Designing a nanobody against a hexapeptide-repeat transferase

The binder covers a patch of short strands and adjoining loops on a hexapeptide-repeat transferase from Okibacterium fritillariae, where charged and polar side chains mingle with small hydrophobic ones. Every structure and outcome here is a model's prediction, not a laboratory measurement.

The target sequence is: MTLWIRAWGGNVGAGLTVERGATLRHPPSSGWDIGTAVYLGRNCILDIQPGAVLAIGSRTKIMHFVVIGAETRIEIGEDVQISEFSSVRDANHVIDSPVVIAKSGMKSSAISIGNDVWVGRGSAVLSGAKIESGAVVGANSVVNKGVDSDSIVAGAPARLLRKRQNR

The starting nanobody (VHH) is: QVQLVESGGGLVQVGGSLRLSCVVSGSTFDRRAMGWYRQAPGKRREMVADITALGLANYAGSVKGRFTISRDNAKKTSYLQMNNVKPEDTGVYYCRLGFSSDYWGQGTQVTVSS

The two are predicted to dock like this:
């Protein structure tokens, strides 16, 4: 995968690990910037539109069955863990229109995830989410807006539970 | 092709302030993260701060609350504002473009004296 990403103009550091069944829905592009020692778990799906930006910092782990869908831009920092069955998507169907949803098109807003973030298994990170460094997202949560640094949030929609200590 | 030039280093007194700049030429600056790293003599290069293309900043614990990273995409420039400097901040400061890239500046010396 490293050679393939580079052949299409993408940037990737050493030590990329890709497990069986990982799928790219589109070819890589010059908008890809992947750090060193990144891990892509089994059956991950990278659904990155042509012209979209995907940035993944060093030592970040995208665990098994994670879907990352970018219409515009998804930035994920260093030392992040996106746990199994989570979704990170920067686009939604337009729903406030006179036509059926399937024909209403998409709108997108970039997602950014800082460093040292843990997204618990089965969570959804939605369009426009801004998750600051050190945040923790509990399992099966839905993040639809900003999460402040070192915050522990959970629920659908996610709400603050507490701050991390000794940071 | 792609060039990164640091400036603003020099001698600064303990407790003082200094602002470093990194100008990037020949690249897609606005799509990439920027980082600042430092290396003291005999030490490994360490991360000081980084900032994503969307402006999300991250800091090493040793500089939190004292240093501020920023970027000006129009000028293709990243800044590191160093406040309340300490002797352990002495070293060569390098800027970096992107996560995977080999694009580094040549470095600028910062020396903190009492």

Numbering runs sequentially along each chain, without an antibody scheme. At the start, the binder's CDR1 reaches target S30, its CDR2 stretches from target R73 and E75 to N115 and S133, and its CDR3 lies between target N11 and E78. Each mutant is made from the reference, the best design so far, and compared with it.

Is the T52Y, F99Y mutant worse at binding than the reference? Yes, it is predicted to be worse. Binder T52 in CDR2 hydrogen-bonds to target E75, while F99 in CDR3 rests against target D33, A55, I56, G57 and E78. The mutant cannot be placed reliably. Either tyrosine might crowd its site, but their effects cannot be separated.

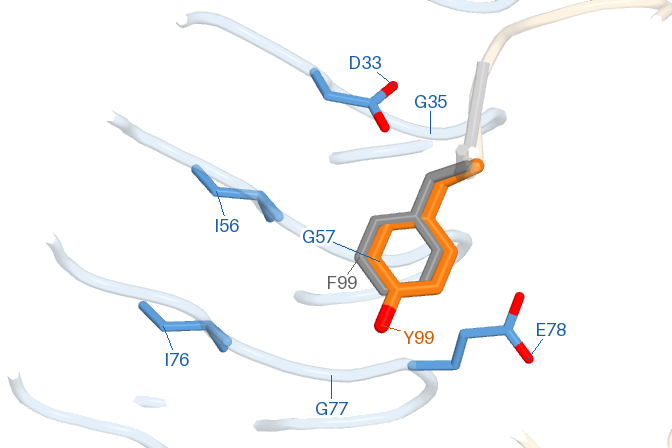
F99Y beside target D33, I56, G57 and E78, with the old side chain gray, the new one orange and target residues blue. Only one of the repeated predictions is pictured each time, with dashes for its possible hydrogen bonds; the discussion ignores those that don't recur across predictions.

Will the target be bound less tightly after L56I and G98D? Yes, less tightly, according to the model. Binder L56 in CDR2 lies against target S112, I113, K130 and E132, and G98 in CDR3 grazes target D33. No dependable pose emerges. An acid near D33 could be repelled, though the reshaped side chain at 56 may also matter.

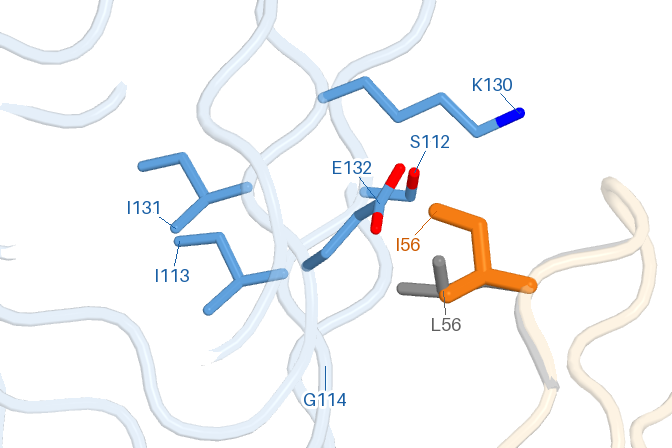
L56I laid onto the reference pose, near target S112, I113, K130 and E132.

Does N58T gain or lose affinity? It loses a great deal of predicted affinity. Binder N58 in CDR2 hydrogen-bonds to target S133 and the backbone of N115. The mutant's placement is uncertain, but threonine branches early and probably cannot offer a polar group in the same spot.

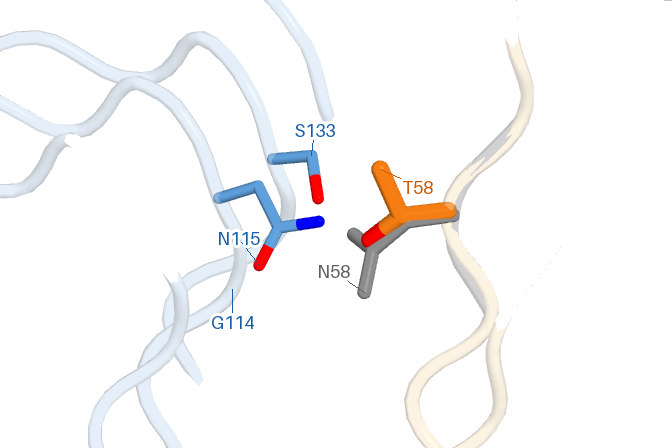
N58T laid onto the reference pose, near target G114, N115 and S133.

Does pairing R32L with L56E help, hurt or do neither? It hurts predicted binding, and the model finds no convincing arrangement. Binder R32 in CDR1 only brushes target N11, while the glutamate replaces a leucine that contacts target K130 and E132. Repulsion from E132 is plausible, but neither mutation is tested alone.

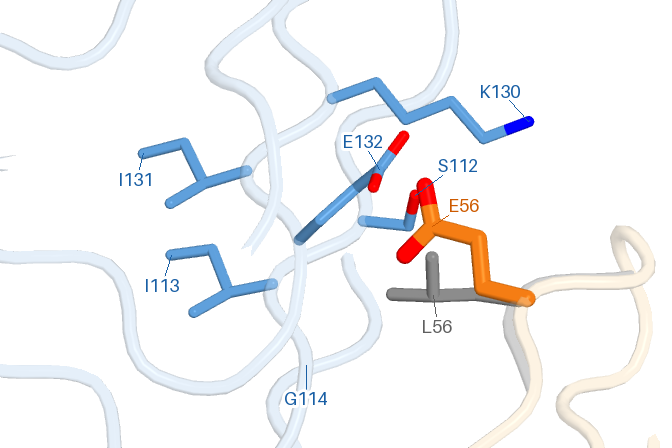
L56E laid onto the reference pose, near target S112, K130 and E132.

Could you judge whether D50E makes a better or a worse binder? A much worse one, by prediction. Binder D50 in CDR2 hydrogen-bonds to target N115 despite sitting near the like charge of target E78. With no trustworthy pose, we can only infer that the longer acid misplaces that bond or presses closer to E78.

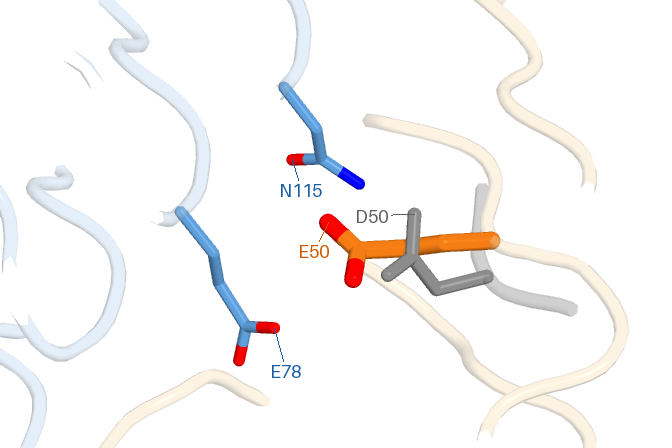
D50E beside target E78 and N115.

What is the likely effect of A53V with G98R? Likely a loss in binding. In CDR2, binder V53 keeps alanine's backbone hydrogen bond to target E75 and adds contact with R73. Binder R98 gains a salt bridge to target E78 and a hydrogen bond to N115. However, binder F99 loses its backbone bond to target D33 and its contact with E78, which may outweigh the gains.

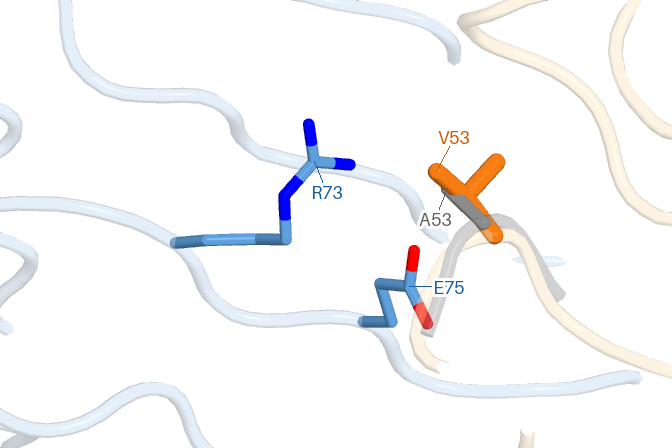
A53V beside target R73 and E75.

Does the L54I, L56G mutant bind worse than the reference? Yes, far worse in the prediction, with no settled pose. Binder L54 in CDR2 covers target R73, E75 and A110 and bonds to E75 through its backbone. Reshaping it while removing the side chain at 56 probably strips away much of this loop's packing.

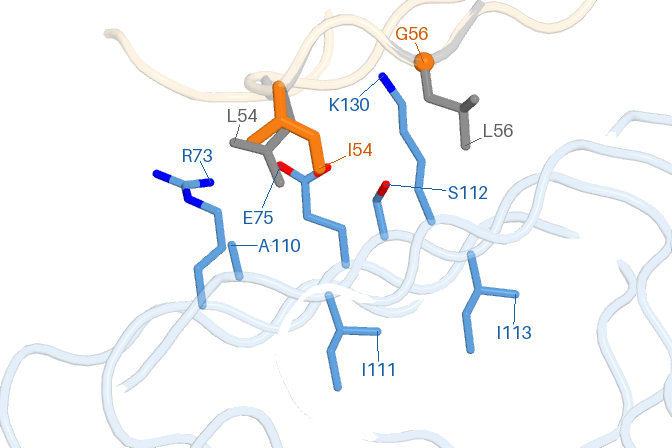
L54I and L56G laid onto the reference pose, near target R73, E75, A110, S112 and K130.

Will L54M and L56V loosen the hold on the target? Yes, a looser hold is expected. Binder M54 retains contact with target R73 but loses E75, backbone bond included, and A110. Binder V56 only skims target S112 and K130. New hydrogen bonds from binder R31 to target S30 and binder R32 to target N11 apparently cannot compensate.

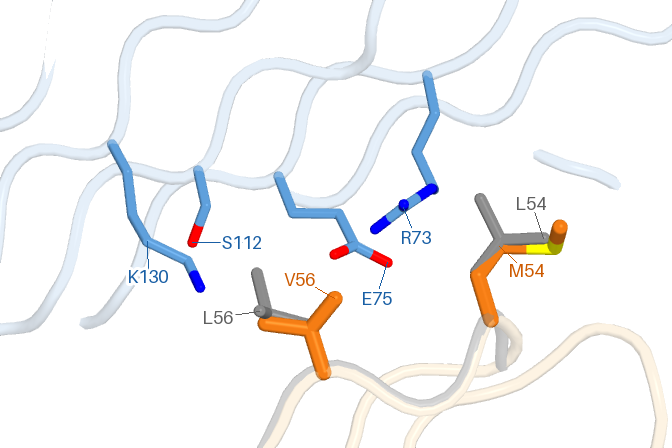
L54M and L56V near target R73, E75, S112 and K130, with the old binder laid onto the new pose.

Is affinity gained or lost with A53N and G98H? Computed affinity falls sharply. Binder A53 bonds to target E75 through its backbone, and G98 sits at the edge of target D33. Both small residues become larger and polar, so crowding is possible, but the pose is too uncertain to tell.

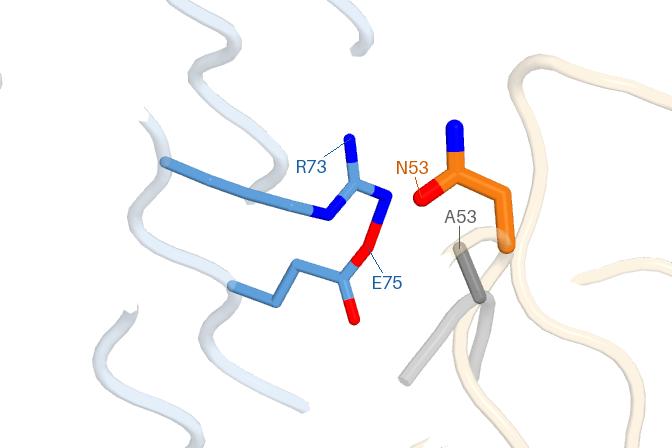
A53N beside target R73 and E75.

How would you rate T52M: helpful, harmful or neutral? It helps predicted binding greatly and becomes the reference. Binder 52 gives up its hydrogen bond to target E75 and instead packs against E75 and I76. Methionine's flexible, nonpolar chain seems to fit this strand well enough to offset other losses: binder L54 leaves target A110, L56 leaves target E132, and S100 loses a hydrogen bond to target D33.

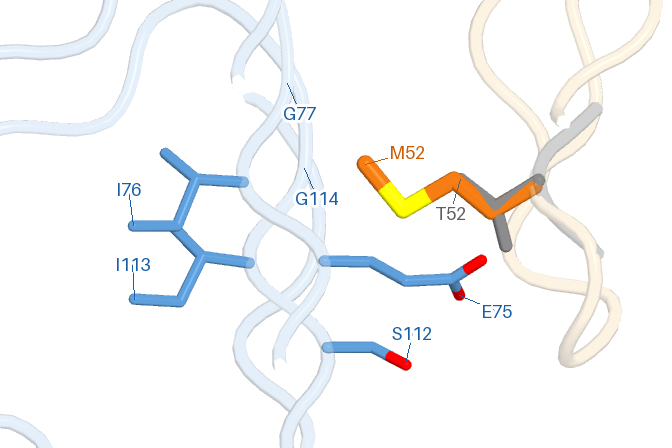
T52M beside target E75, I76 and G77.

Would you expect L56V alone to make a better or a worse binder? The model expects a worse one. Binder L56 now touches target S112, G114 and K130, of which the shorter valine keeps only K130. Binder L54 picks up target A110 and S112, but in this setting the lost reach seems to matter more.

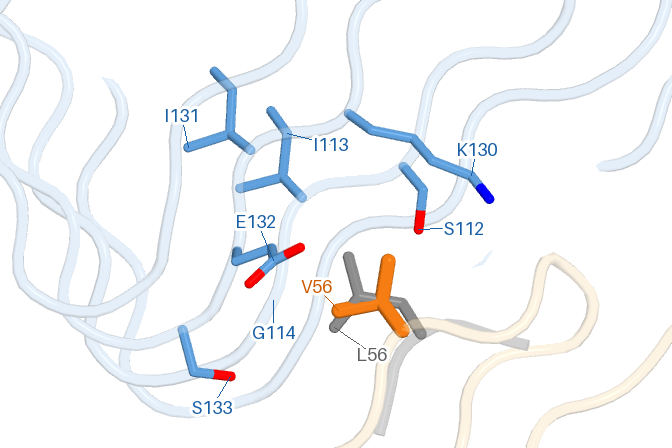
L56V beside target S112, G114 and K130.

What is L56V likely to do together with N58D? Likely a large loss in binding. Binder V56 makes only glancing contact with target E75 and S112. Binder D58 forms a salt bridge with target K130, abandoning asparagine's bonds to N115 and S133. This suggests that CDR2 has slipped from its seat.

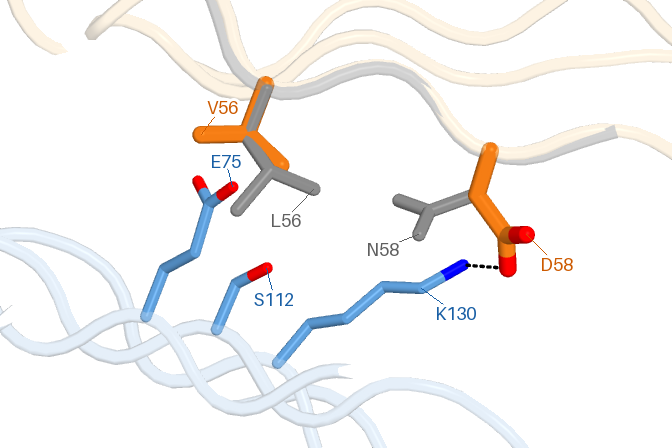
L56V and N58D near target E75, S112 and K130, with the old binder laid onto the new pose.

Is the A57T mutant a poorer binder than the reference? No, it is predicted to be about equivalent, and the reference stays. Alanine and threonine at this binder CDR2 position both just graze target S133, so the extra hydroxyl seems to find little to do.

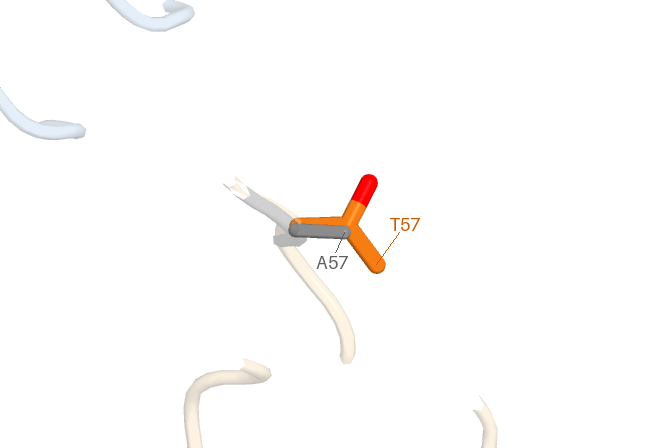
A57T, with no target residue close enough to be drawn.

Will binding be less tight after R32N and F99V? Yes, far less tight in the model, and the pose changes. Binder N32 bonds to target S149, whereas arginine lay near N11 and D33. Binder V99 leaves phenylalanine's site around target A55 and I56 for K130 and G146 to D148. The aromatic ring may have anchored the old pose, although R32N could contribute to the move.

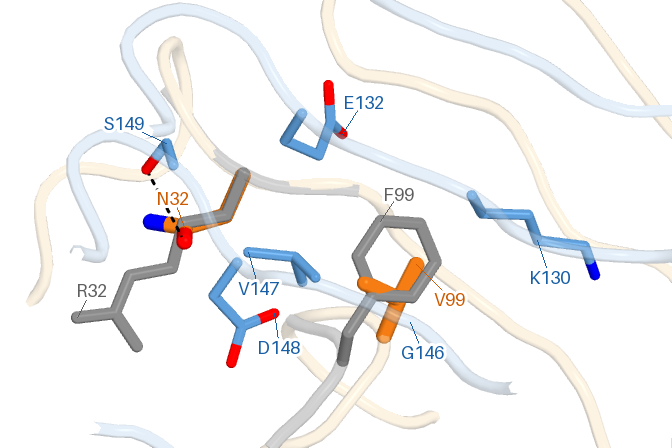
F99V and R32N near target K130, V147, D148 and S149, with the old binder laid onto the new pose.

Does the R31I, N58D mutant gain or lose affinity? It gains predicted affinity, and both mutations enter the reference. In CDR1, binder R31's backbone bond to target R73 gives way to hydrophobic contact between I31 and target V53. Binder D58 this time holds target N115 and S133 and adds a salt bridge to R167, while binder L56 trades target G114 for E132. Either mutation could be responsible for the gain.

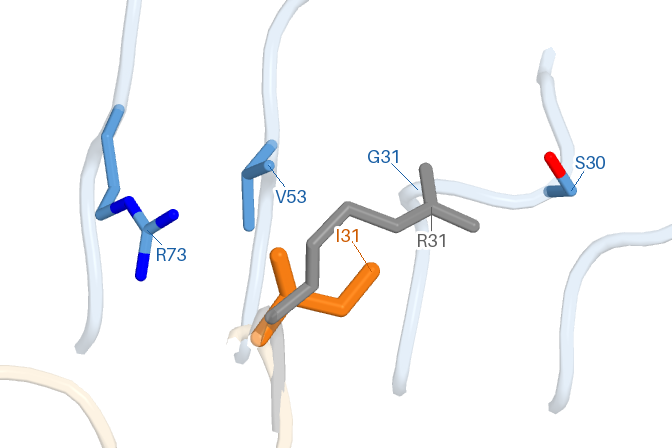
R31I beside target S30, G31, V53 and R73.

Do L54F and D58G help, hurt or leave things alone? They hurt, by the model's estimate. Binder F54 keeps target R73 and the backbone bond to E75, and reaches A110, but stops packing on E75 and S112. Glycine at 58 forfeits target N115 and the R167 salt bridge. Binder R32 also loses a salt bridge to target D33, and new contact between binder M52 and target S112 seems too little in return.

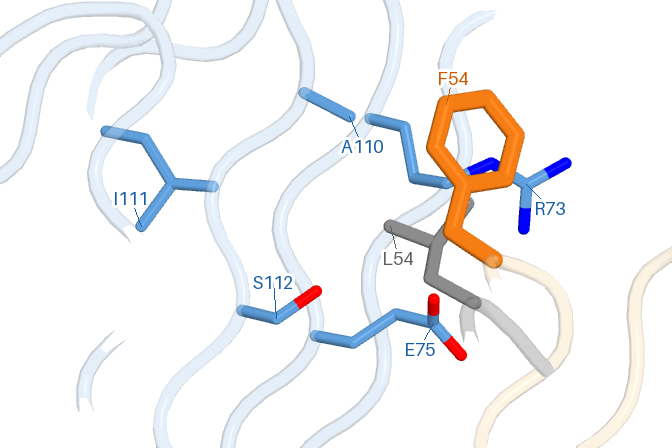
L54F beside target R73, E75, A110 and S112.

Can you tell whether I31S with A53L makes a better or a worse binder? A far worse one is predicted, with no credible placement. Serine removes the hydrophobic side chain that meets target V53, and leucine adds bulk where the binder's backbone bonds to target E75. Either could unsettle the fit.

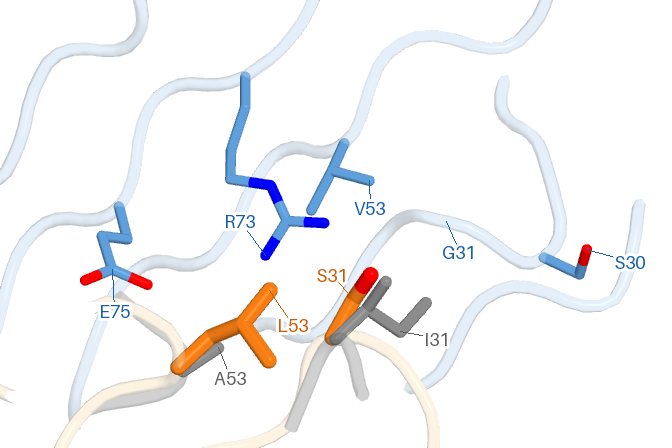
I31S and A53L laid onto the reference pose, near target V53, R73 and E75.

What is the likely effect of D30P with L56V? Likely a gain in binding, so both are kept. Binder D30 in CDR1 scarcely reaches target R73, whereas P30 nestles against target G31 and V53. Binder I31 swaps target V53 for a backbone bond to R73, F29 meets target S30, and R32 bonds to target N11. Binder V56 keeps target E132 but loses S112. Since valine alone was unfavorable earlier, proline settling CDR1 is a plausible cause, though it is never tested separately.

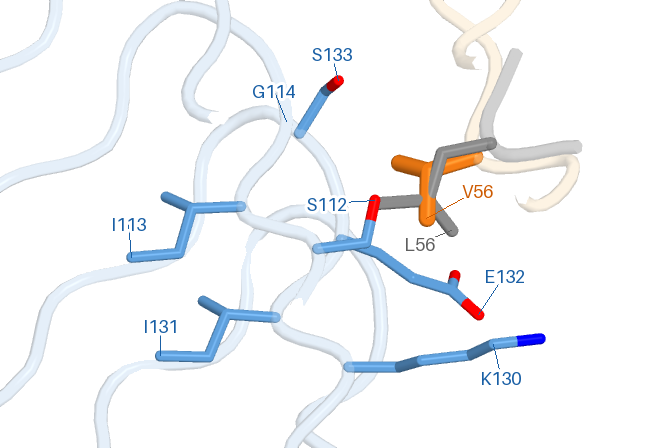
L56V beside target S112, K130 and E132.

This design is the best overall. It carries D30P, R31I, T52M, L56V and N58D, has a confidently modelled interface, and is predicted to bind far better than the start.

Its sequence is: QVQLVESGGGLVQVGGSLRLSCVVSGSTFPIRAMGWYRQAPGKRREMVADIMALGVADYAGSVKGRFTISRDNAKKTSYLQMNNVKPEDTGVYYCRLGFSSDYWGQGTQVTVSS

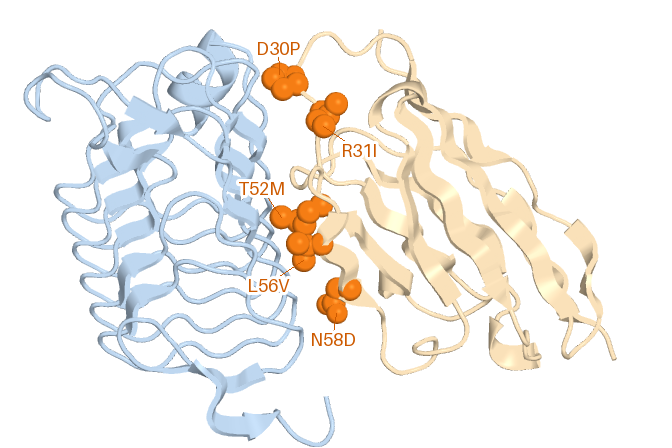
The final complex, with the target pale blue, the binder pale orange and the side chains that differ from the start as orange spheres.

What does this target want from a binder? The predictions most clearly favor a flexible, nonpolar methionine at binder 52, lying along target E75 to G77. Beside it they favor small A53 and aliphatic L54, whose backbones bond to target E75, and a short acid at 50 for target N115. Binder 58 suits asparagine or aspartate against target N115 and S133, with aspartate able to reach R167. Binder 56 suits leucine, or valine in the company of P30.

Elsewhere, the predictions favor F99 over target A55 to G57, nonpolar P30 and I31 near target V53, and R32 pairing with target D33, though this evidence comes from combined mutations. They argue against lengthening binder D50 or putting threonine at 58 and, less certainly, against enlarging A53 or G98, replacing L54 or F99, or putting glycine at 56 or 58. A new salt bridge is also a poor guide when it comes at the expense of established contacts.